Engineer: The target is an archaeal NTP pyrophosphohydrolase MazG-like domain-containing protein.

Target sequence: MRKLQSEVDELVNELGGYWKPFEMLAALIEELGEFSKEMLKFEGIKGENSKEKLIEEFGDVLFALVCIANYYGIDCEEALRKSISKYANRDLNLWK

Starting nanobody sequence: EVQLVESGGGLVQAGGSLRLSCVASGIDISSRYTAWYRQPPGNERDWVATIGPGGTSYADSVKGRFTVSRDNAKNTLYLQMNSLEPEDTATYYCWDAASDIWGQGTLVTVSS

Backbone model:
């Protein structure tokens, strides 16, 4: 994850820097919508599917999220590890 | 030439404080994703703290004791280290994400 956050930070700085926080949030929501549309196609609910387009829109969602993480100084790997640990402990406690 | 230079390391007694500096040249770090890492003797480099344009985050082991900050006018990244313990003994490195450049490191030794 560190290498990928580095590559995103490099690109964003070449493009003039990070947008305002709510602009970046709006961009993330837009990409989630595009990814959702490709999911609907892939699950046979809408139109023709494309694995390549599903991957592309997933990549766009990830890119938008990493921009926000870099903006707030969030280490993506550590943040994800914390969530993994949280859900592992919560689910184990609810096991029946 | 892009360069990051750490300073402010040294020998300190447990419970003490140090402030590390990382001066950047050849790049402007003022709105970048930048971080502090540390390498304890004989161990791998561990993440300590990160600062971006809009916020900071910290490893659990240093949260509440260490503060990362940036002076954009001086193009300098800081790490304020309080309540130091012997396990904080390490070489401390600053890192700039966009350039993928590391400083040379500054040694912090915390004695009991």
């Amino acid at each position: 994850m560190r290498k990928l956050q580095s590559e995103v930070d490099e690109l964003v700085n070449e493009l003039g820097g990070y947008w305002k926080p709510f602009e970046m949030l709006a961009a993330l929501i837009e990409e989630l919508g595009e990814f959702s549309k490709e999911m609907l196609k892939f699950e046979g609910i809408k139109g023709e599917n494309s694995k390549e387009k599903l991957i592309e829109e997933f990549g766009d969602v990830l890119f938008a999220l990493v921009c926000i993480a870099n903006y707030y100084g969030i280490d993506c790997e550590e943040a994800l590890r914390k969530s993994i640990s949280k859900y592992a402990n919560r689910d184990l406690n609810l096991w029946k | 030439e892009v360069q990051l230079v750490e300073s402010g390391g040294g020998l300190v007694q447990a419970g003490g404080s140090l402030r590390l500096s990382c001066v950047a040249s050849g790049i402007d770090i003022s709105s970048r994703y930048t971080a502090w890492y540390r390498q304890p003797p004989g161990n791998e480099r561990d993440w300590v703290a990160t600062i971006g344009p809009g916020g900071t985050s910290y490893a659990d082991s240093v949260k509440g004791r260490f503060t990362v900050s940036r002076d954009n006018a001086k193009n300098t990244l800081y790490l304020q280290m309080n309540s130091l313990e012997p396990e904080d003994t390490a070489t401390y490195y600053c890192w700039d994400a966009a350039s993928d450049i590391w400083g040379q490191g500054t040694l912090v030794t915390v004695s009991s």

Analyst: All structures and outcomes here are computed, so experiments might show different effects on binding.

Engineer: The first trial is Y33L in the binder's CDR1, numbering sequentially along each chain. The tyrosine touches target Q5, D9, N70, G73 and I74, hydrogen-bonding to Q5 and the I74 backbone. How does leucine fare?

Analyst: It is far superior by the score and becomes the running best. L33 rests against D9 and N70, and its backbone hydrogen-bonds to D9. The tyrosine's bonds are gone, so a smaller nonpolar side chain probably lets the loop sit more comfortably.

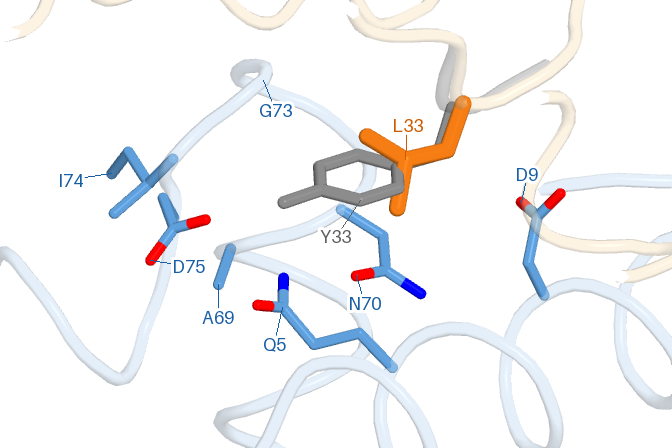
Y33L near target Q5, D9, N70 and G73, with the old side chain gray, the new one orange and target residues blue. Throughout, dashed lines are the polar contacts of just the one model drawn; the text follows the consensus of the predictions, so the two can differ.

Engineer: What about T50S in CDR2, where threonine lies against target G73?

Analyst: The mutation is superior by the score and is carried forward. Serine keeps the G73 contact, while binder L33 stops packing against D9. The contacts don't explain the gain, though dropping a methyl group may ease a tight fit.

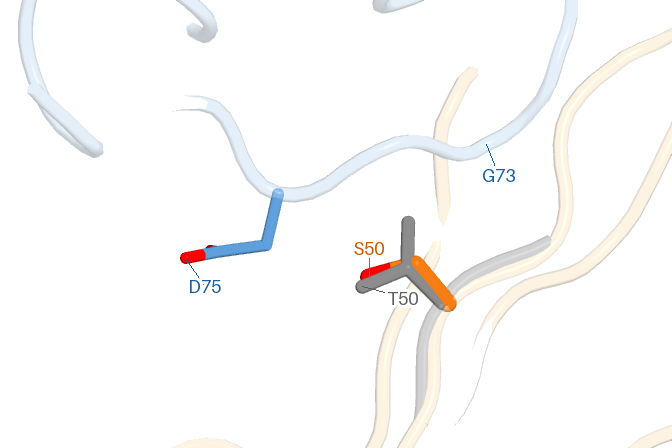
T50S beside target G73 and D75.

Engineer: Binder D100, in CDR3, forms a salt bridge with target R2. What does D100Y do?

Analyst: It is far inferior by the score, and no reliable binding pose emerges. A bulky neutral ring cannot replace the charge pairing with arginine, which is the likely cost.

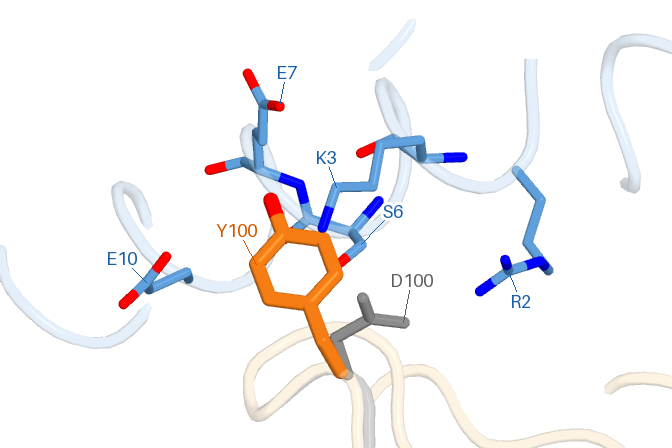
D100Y overlaid on the earlier pose, near target R2, K3 and S6.

Engineer: And S50K, replacing the binder serine that touches target G73?

Analyst: By the score it is far inferior, with the nanobody's placement left uncertain. Target D75 is a nearby opposite charge, but there is probably too little room for lysine where the binder closely approaches a glycine.

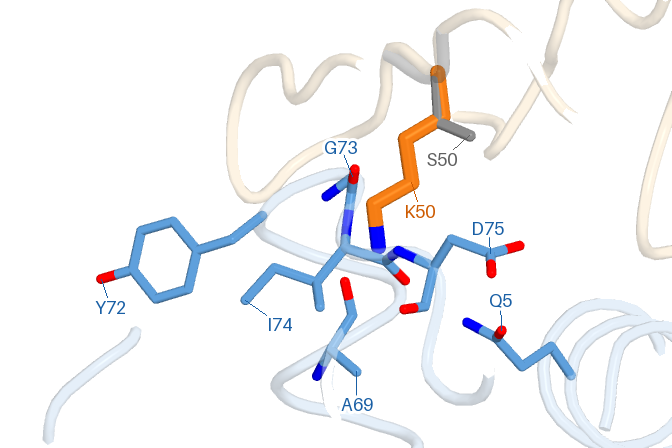
S50K overlaid on the earlier pose, near target G73, I74 and D75.

Engineer: Binder L33 touches target N70 and bonds to D9 through its backbone. How does L33Q compare?

Analyst: Glutamine is far inferior by the score and yields no dependable complex. It is fairly close to leucine in size, which suggests that its polar amide suits this spot poorly.

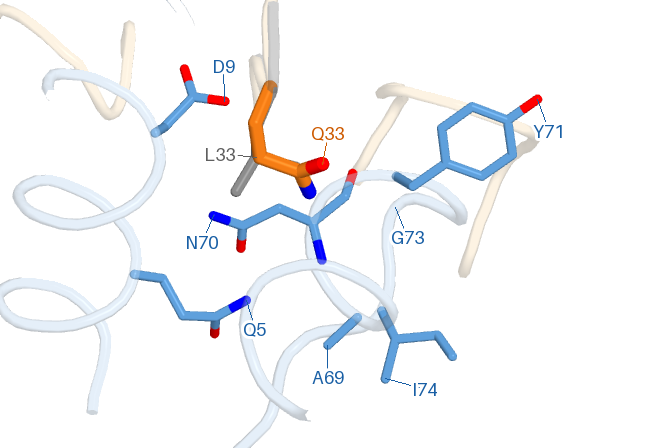
L33Q overlaid on the earlier pose, near target Q5, D9, N70 and G73.

Engineer: In CDR3, A97 leans on target D9, and its backbone hydrogen-bonds to S6. What happens with A97G?

Analyst: The two are about level by the score, so alanine stays. Glycine loses the D9 contact but keeps the backbone bond, implying that the methyl group contributes little.

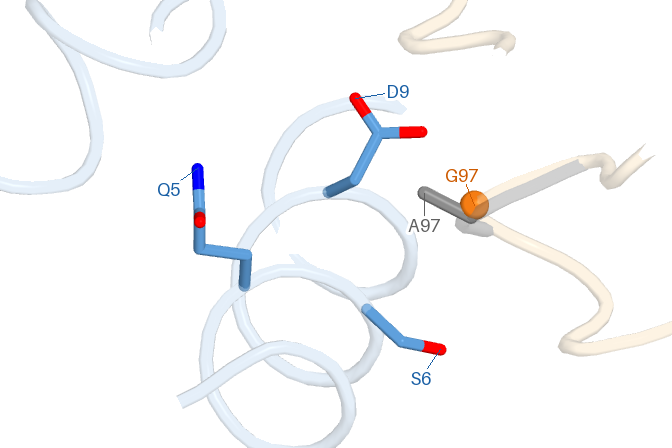
A97G beside target Q5, S6 and D9.

Engineer: Take L33W, again replacing the binder leucine next to target D9 and N70.

Analyst: That is far inferior by the score, and the prediction settles on no convincing pose. Tryptophan is largely nonpolar but much bigger. As with the original tyrosine, an aromatic ring may crowd the site.

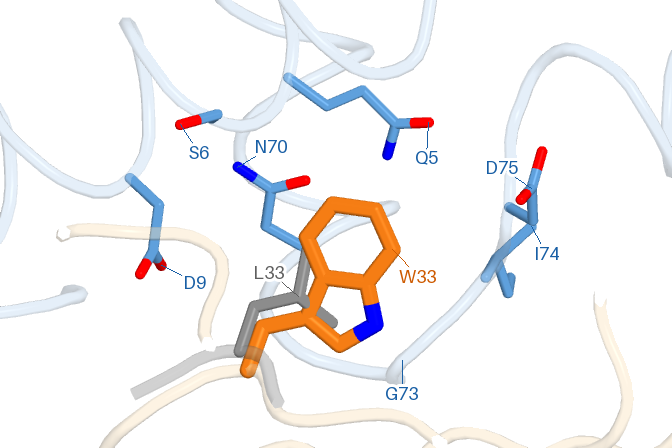
L33W near target Q5, D9, N70 and G73.

Engineer: R32 in CDR1 only grazes target D9 and N13. What comes of R32H?

Analyst: Histidine is superior by the score, giving a new running best that also carries Y33L and T50S. It packs against N13, and binder S31 gains a hydrogen bond to the same residue, although binder A98 loses contact with E10. The compact ring seems to seat CDR1 against N13 better than a long, flexible arginine.

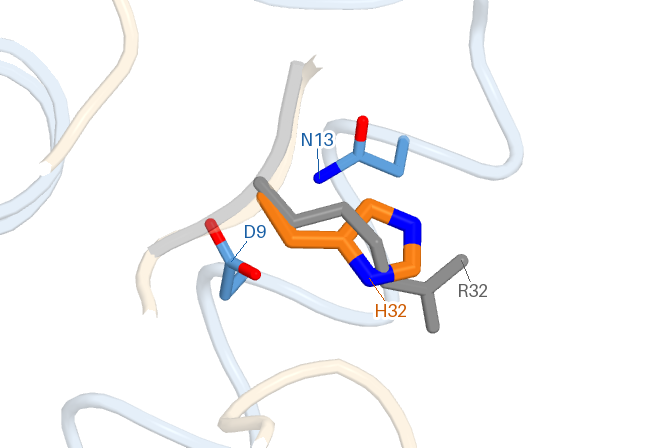
R32H beside target D9 and N13.

Engineer: With that histidine resting on target N13, how does H32T do?

Analyst: It comes out far inferior by the score. Threonine hardly reaches D9 or N13, and the bond from binder S31 to N13 disappears. A short, branched side chain apparently cannot support this part of the loop.

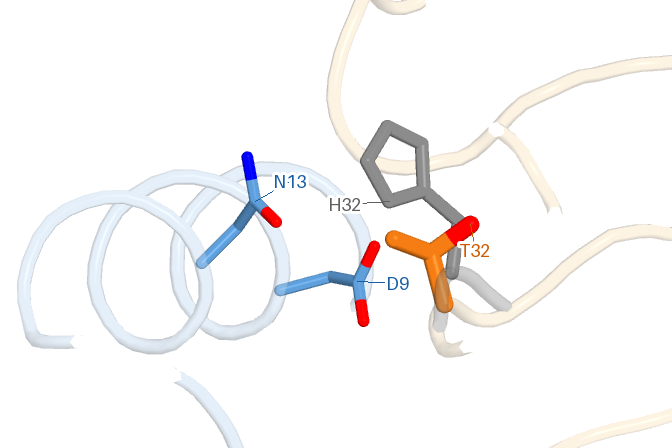
H32T beside target D9 and N13.

Engineer: A98 in CDR3 touches target D9 and hydrogen-bonds to it through the backbone. What does A98S change?

Analyst: By the score it is essentially unchanged, and alanine is retained. Serine keeps those contacts and adds hydrogen bonds to D9 and N13. Such bonds may do little more than replace the ones these groups make with water.

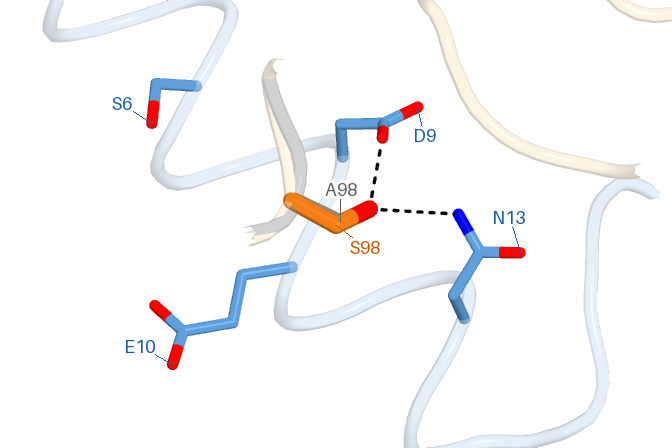
A98S near target D9, E10 and N13.

Engineer: Binder L33 now packs against target N70 and G73, with its backbone still bonded to D9. What about L33S?

Analyst: Serine is far inferior by the score, without a trustworthy pose. Being small and polar, it probably leaves leucine's space unfilled. Simply removing bulk is not enough here.

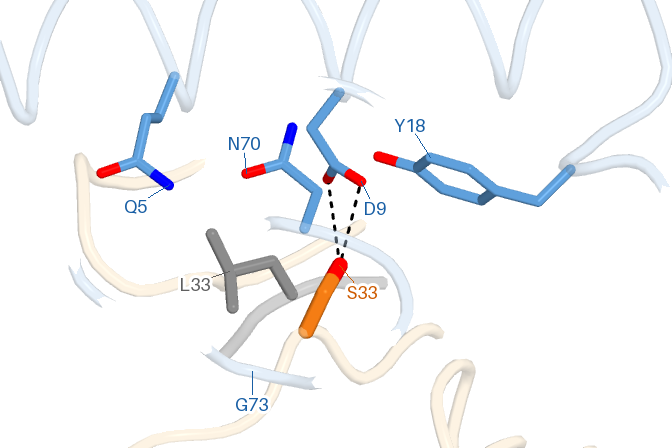
L33S overlaid on the earlier pose, near target D9, N70 and G73.

Engineer: G54 in CDR2 makes a backbone-to-backbone hydrogen bond with target Y71. How does G54D fare?

Analyst: It is inferior by the score. The bond survives, aspartate packs against Y71, and binder L33 picks up a contact with Q5. Those additions don't explain the decline, but the loop may need a backbone shape that glycine adopts most easily.

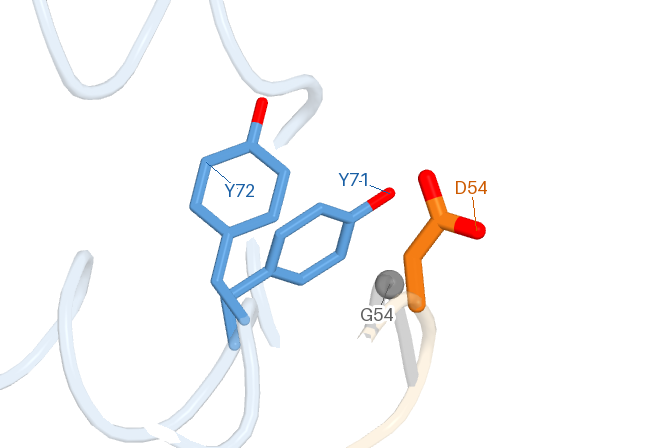
G54D beside target Y71 and Y72.

Engineer: And G54V, at that same binder glycine bonded to target Y71?

Analyst: Valine is also inferior by the score. It keeps the bond and touches Y71, but binder S50 loses G73, and binder D100 loses a salt bridge that the running best makes with K3. Since charged and nonpolar replacements both do worse, having a side chain at all may be the problem.

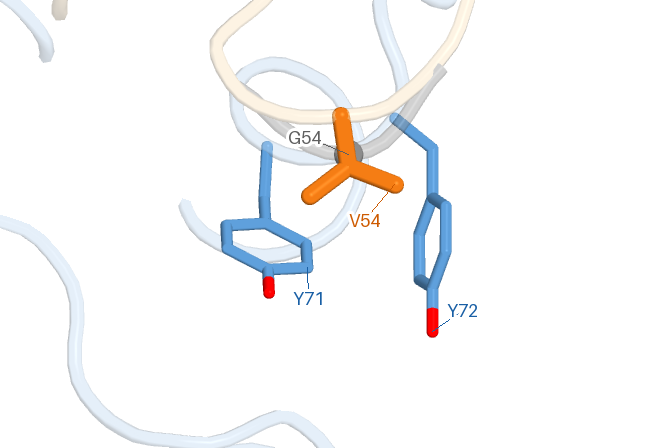
G54V beside target Y71 and Y72.

Engineer: What does A98T do to the binder alanine that touches target D9 and bonds to it through the backbone?

Analyst: It roughly ties by the score and is not carried forward. Threonine keeps the backbone bond and adds a side-chain bond to D9, while binder H32 loses its packing on N13. As with serine, a hydroxyl brings no net benefit.

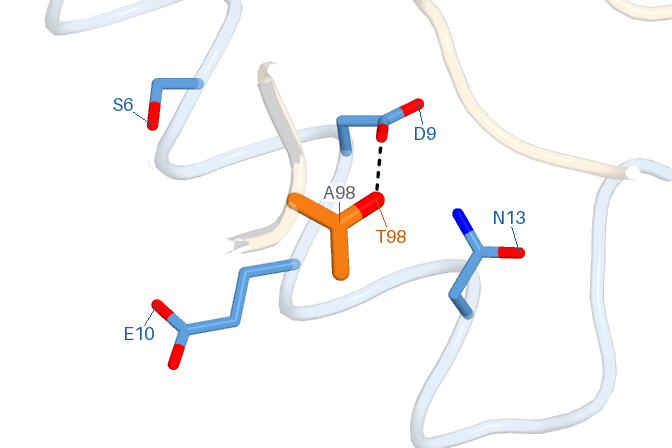
A98T near target D9, E10 and N13.

Engineer: Back in CDR1, H32 lies against target N13. How does H32N compare?

Analyst: By the score, asparagine is inferior, though it falls less than threonine. It hydrogen-bonds to N13 itself, but binder S31 no longer does. Ring packing together with the S31 bond appears to be the better arrangement.

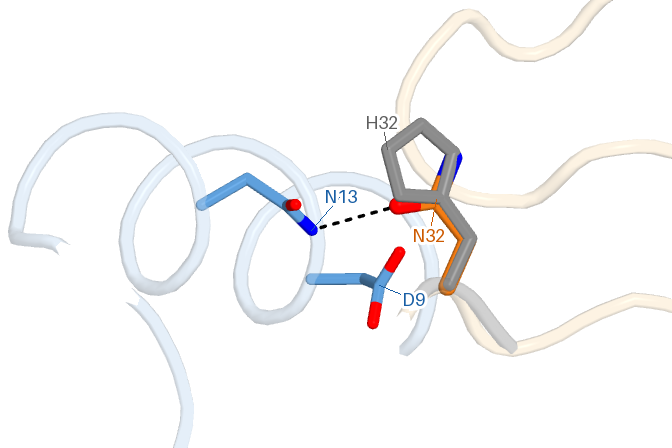
H32N beside target D9 and N13.

Engineer: Binder D100 forms salt bridges with target R2 and K3. What is the result of D100E?

Analyst: The mutation is far inferior by the score. Glutamate loses both bridges and touches S6 instead. Binder H32 and W95 lose their packing on N13 and S6 respectively, and binder D96 comes near the like-charged D9. New contacts from binder S31 to N13 and A98 to E10 do not compensate. The charge is the same, so the extra methylene probably misplaces it.

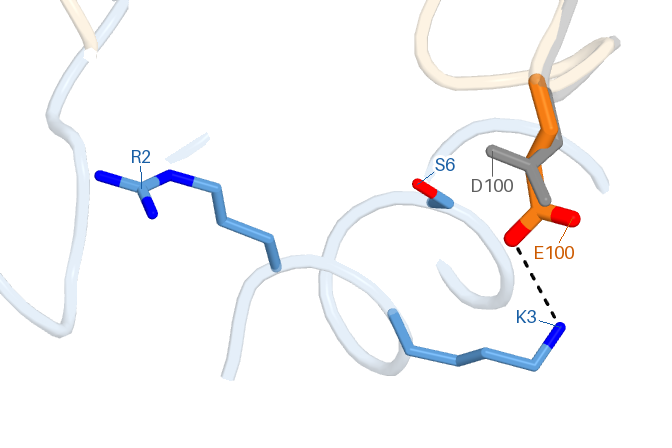
D100E near target R2, K3 and S6.

Engineer: G55 in CDR2 just brushes target Y71, Y72 and G73. What about G55R?

Analyst: It is inferior by the score. Arginine packs on Y72 and makes a backbone bond with Y71, while binder Y37 gains a hydrogen bond to D75 and S57 gains one to the Y72 backbone. However, binder T56 loses its backbone bond with Y72, H32 loses its packing on N13, and A97 its packing on S6. The rearrangement seems to cost more than it brings.

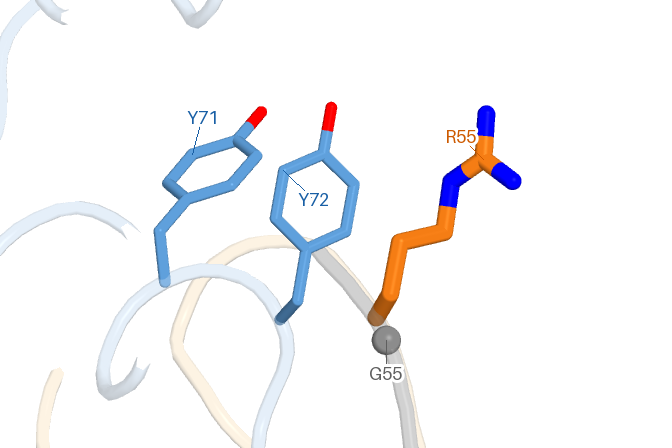
G55R beside target Y71 and Y72.

Engineer: How does L33H fare, in place of the binder leucine that meets target D9, N70 and G73?

Analyst: Histidine is far inferior by the score, and the binding pose is unresolved. A flat, polar ring is probably a poor substitute for leucine's branched hydrocarbon, in line with the other replacements here.

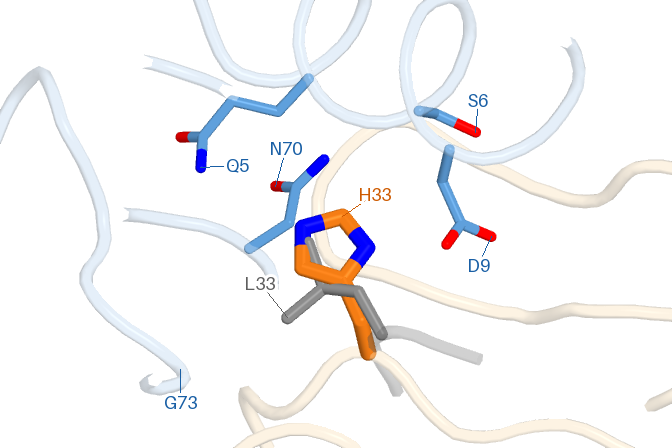
L33H overlaid on the earlier pose, near target D9, N70 and G73.

Engineer: And S50A, where the binder serine sits against target G73?

Analyst: The two are comparable by the score, so serine remains. Alanine keeps the G73 contact. Given the results for threonine and lysine, small size seems to matter more than the hydroxyl.

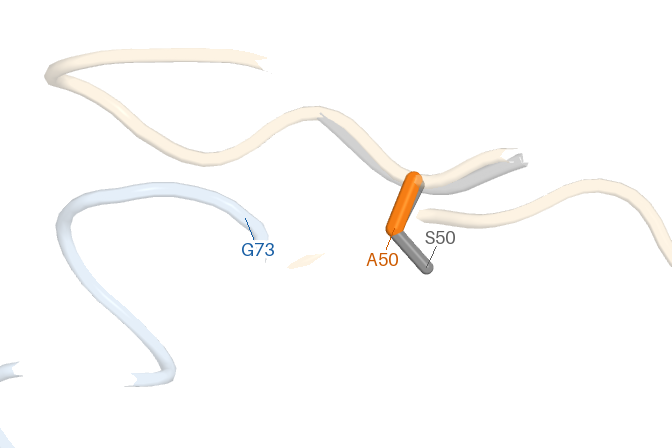
S50A beside target G73.

Engineer: Which design is best overall?

Analyst: The one carrying R32H/Y33L/T50S. It is far superior to the start by the score, and its interface is predicted with confidence.

Final sequence: EVQLVESGGGLVQAGGSLRLSCVASGIDISSHLTAWYRQPPGNERDWVASIGPGGTSYADSVKGRFTVSRDNAKNTLYLQMNSLEPEDTATYYCWDAASDIWGQGTLVTVSS

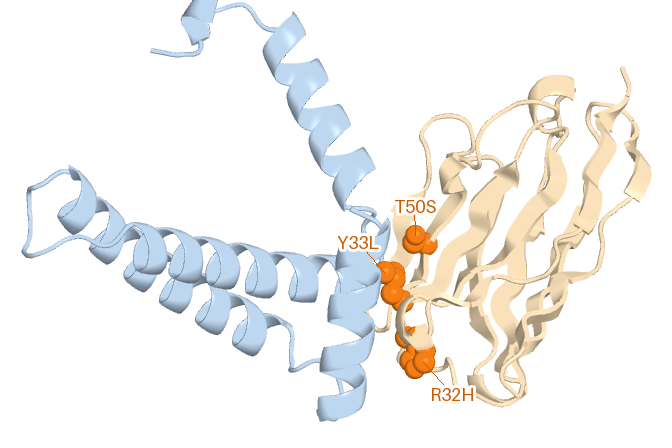
The final complex, with the target pale blue, the binder pale orange and the side chains that differ from the start as orange spheres.

Engineer: What does this target want from a binder?

Analyst: The predictions favor a medium-sized aliphatic side chain at binder position 33, with leucine against target N70 and G73 and its backbone bonded to D9. They favor histidine at 32, alongside S31, to engage target N13, and aspartate at 100 to pair with target R2 and K3.

In CDR2, they favor serine or alanine at 50 and glycine at 54 and 55, with binder residues 54, 56 and 57 bonding to the backbone of target Y71, Y72 and G73. Binder positions 97 and 98 reach target S6 and D9 through backbone bonds and tolerate the small replacements tried.

The framework also contributes contacts, though no trial tests them: binder Y37 and W102 join CDR3's W95 around target R2, W47 rests on D75 and E78, and D60 pairs with K82.

The predictions argue against aromatic or polar residues at 33, bulk at 50, replacing the glycines at 54 and 55, and lengthening or removing the acid at 100. On this surface, they favor a close fit over extra hydrogen bonds.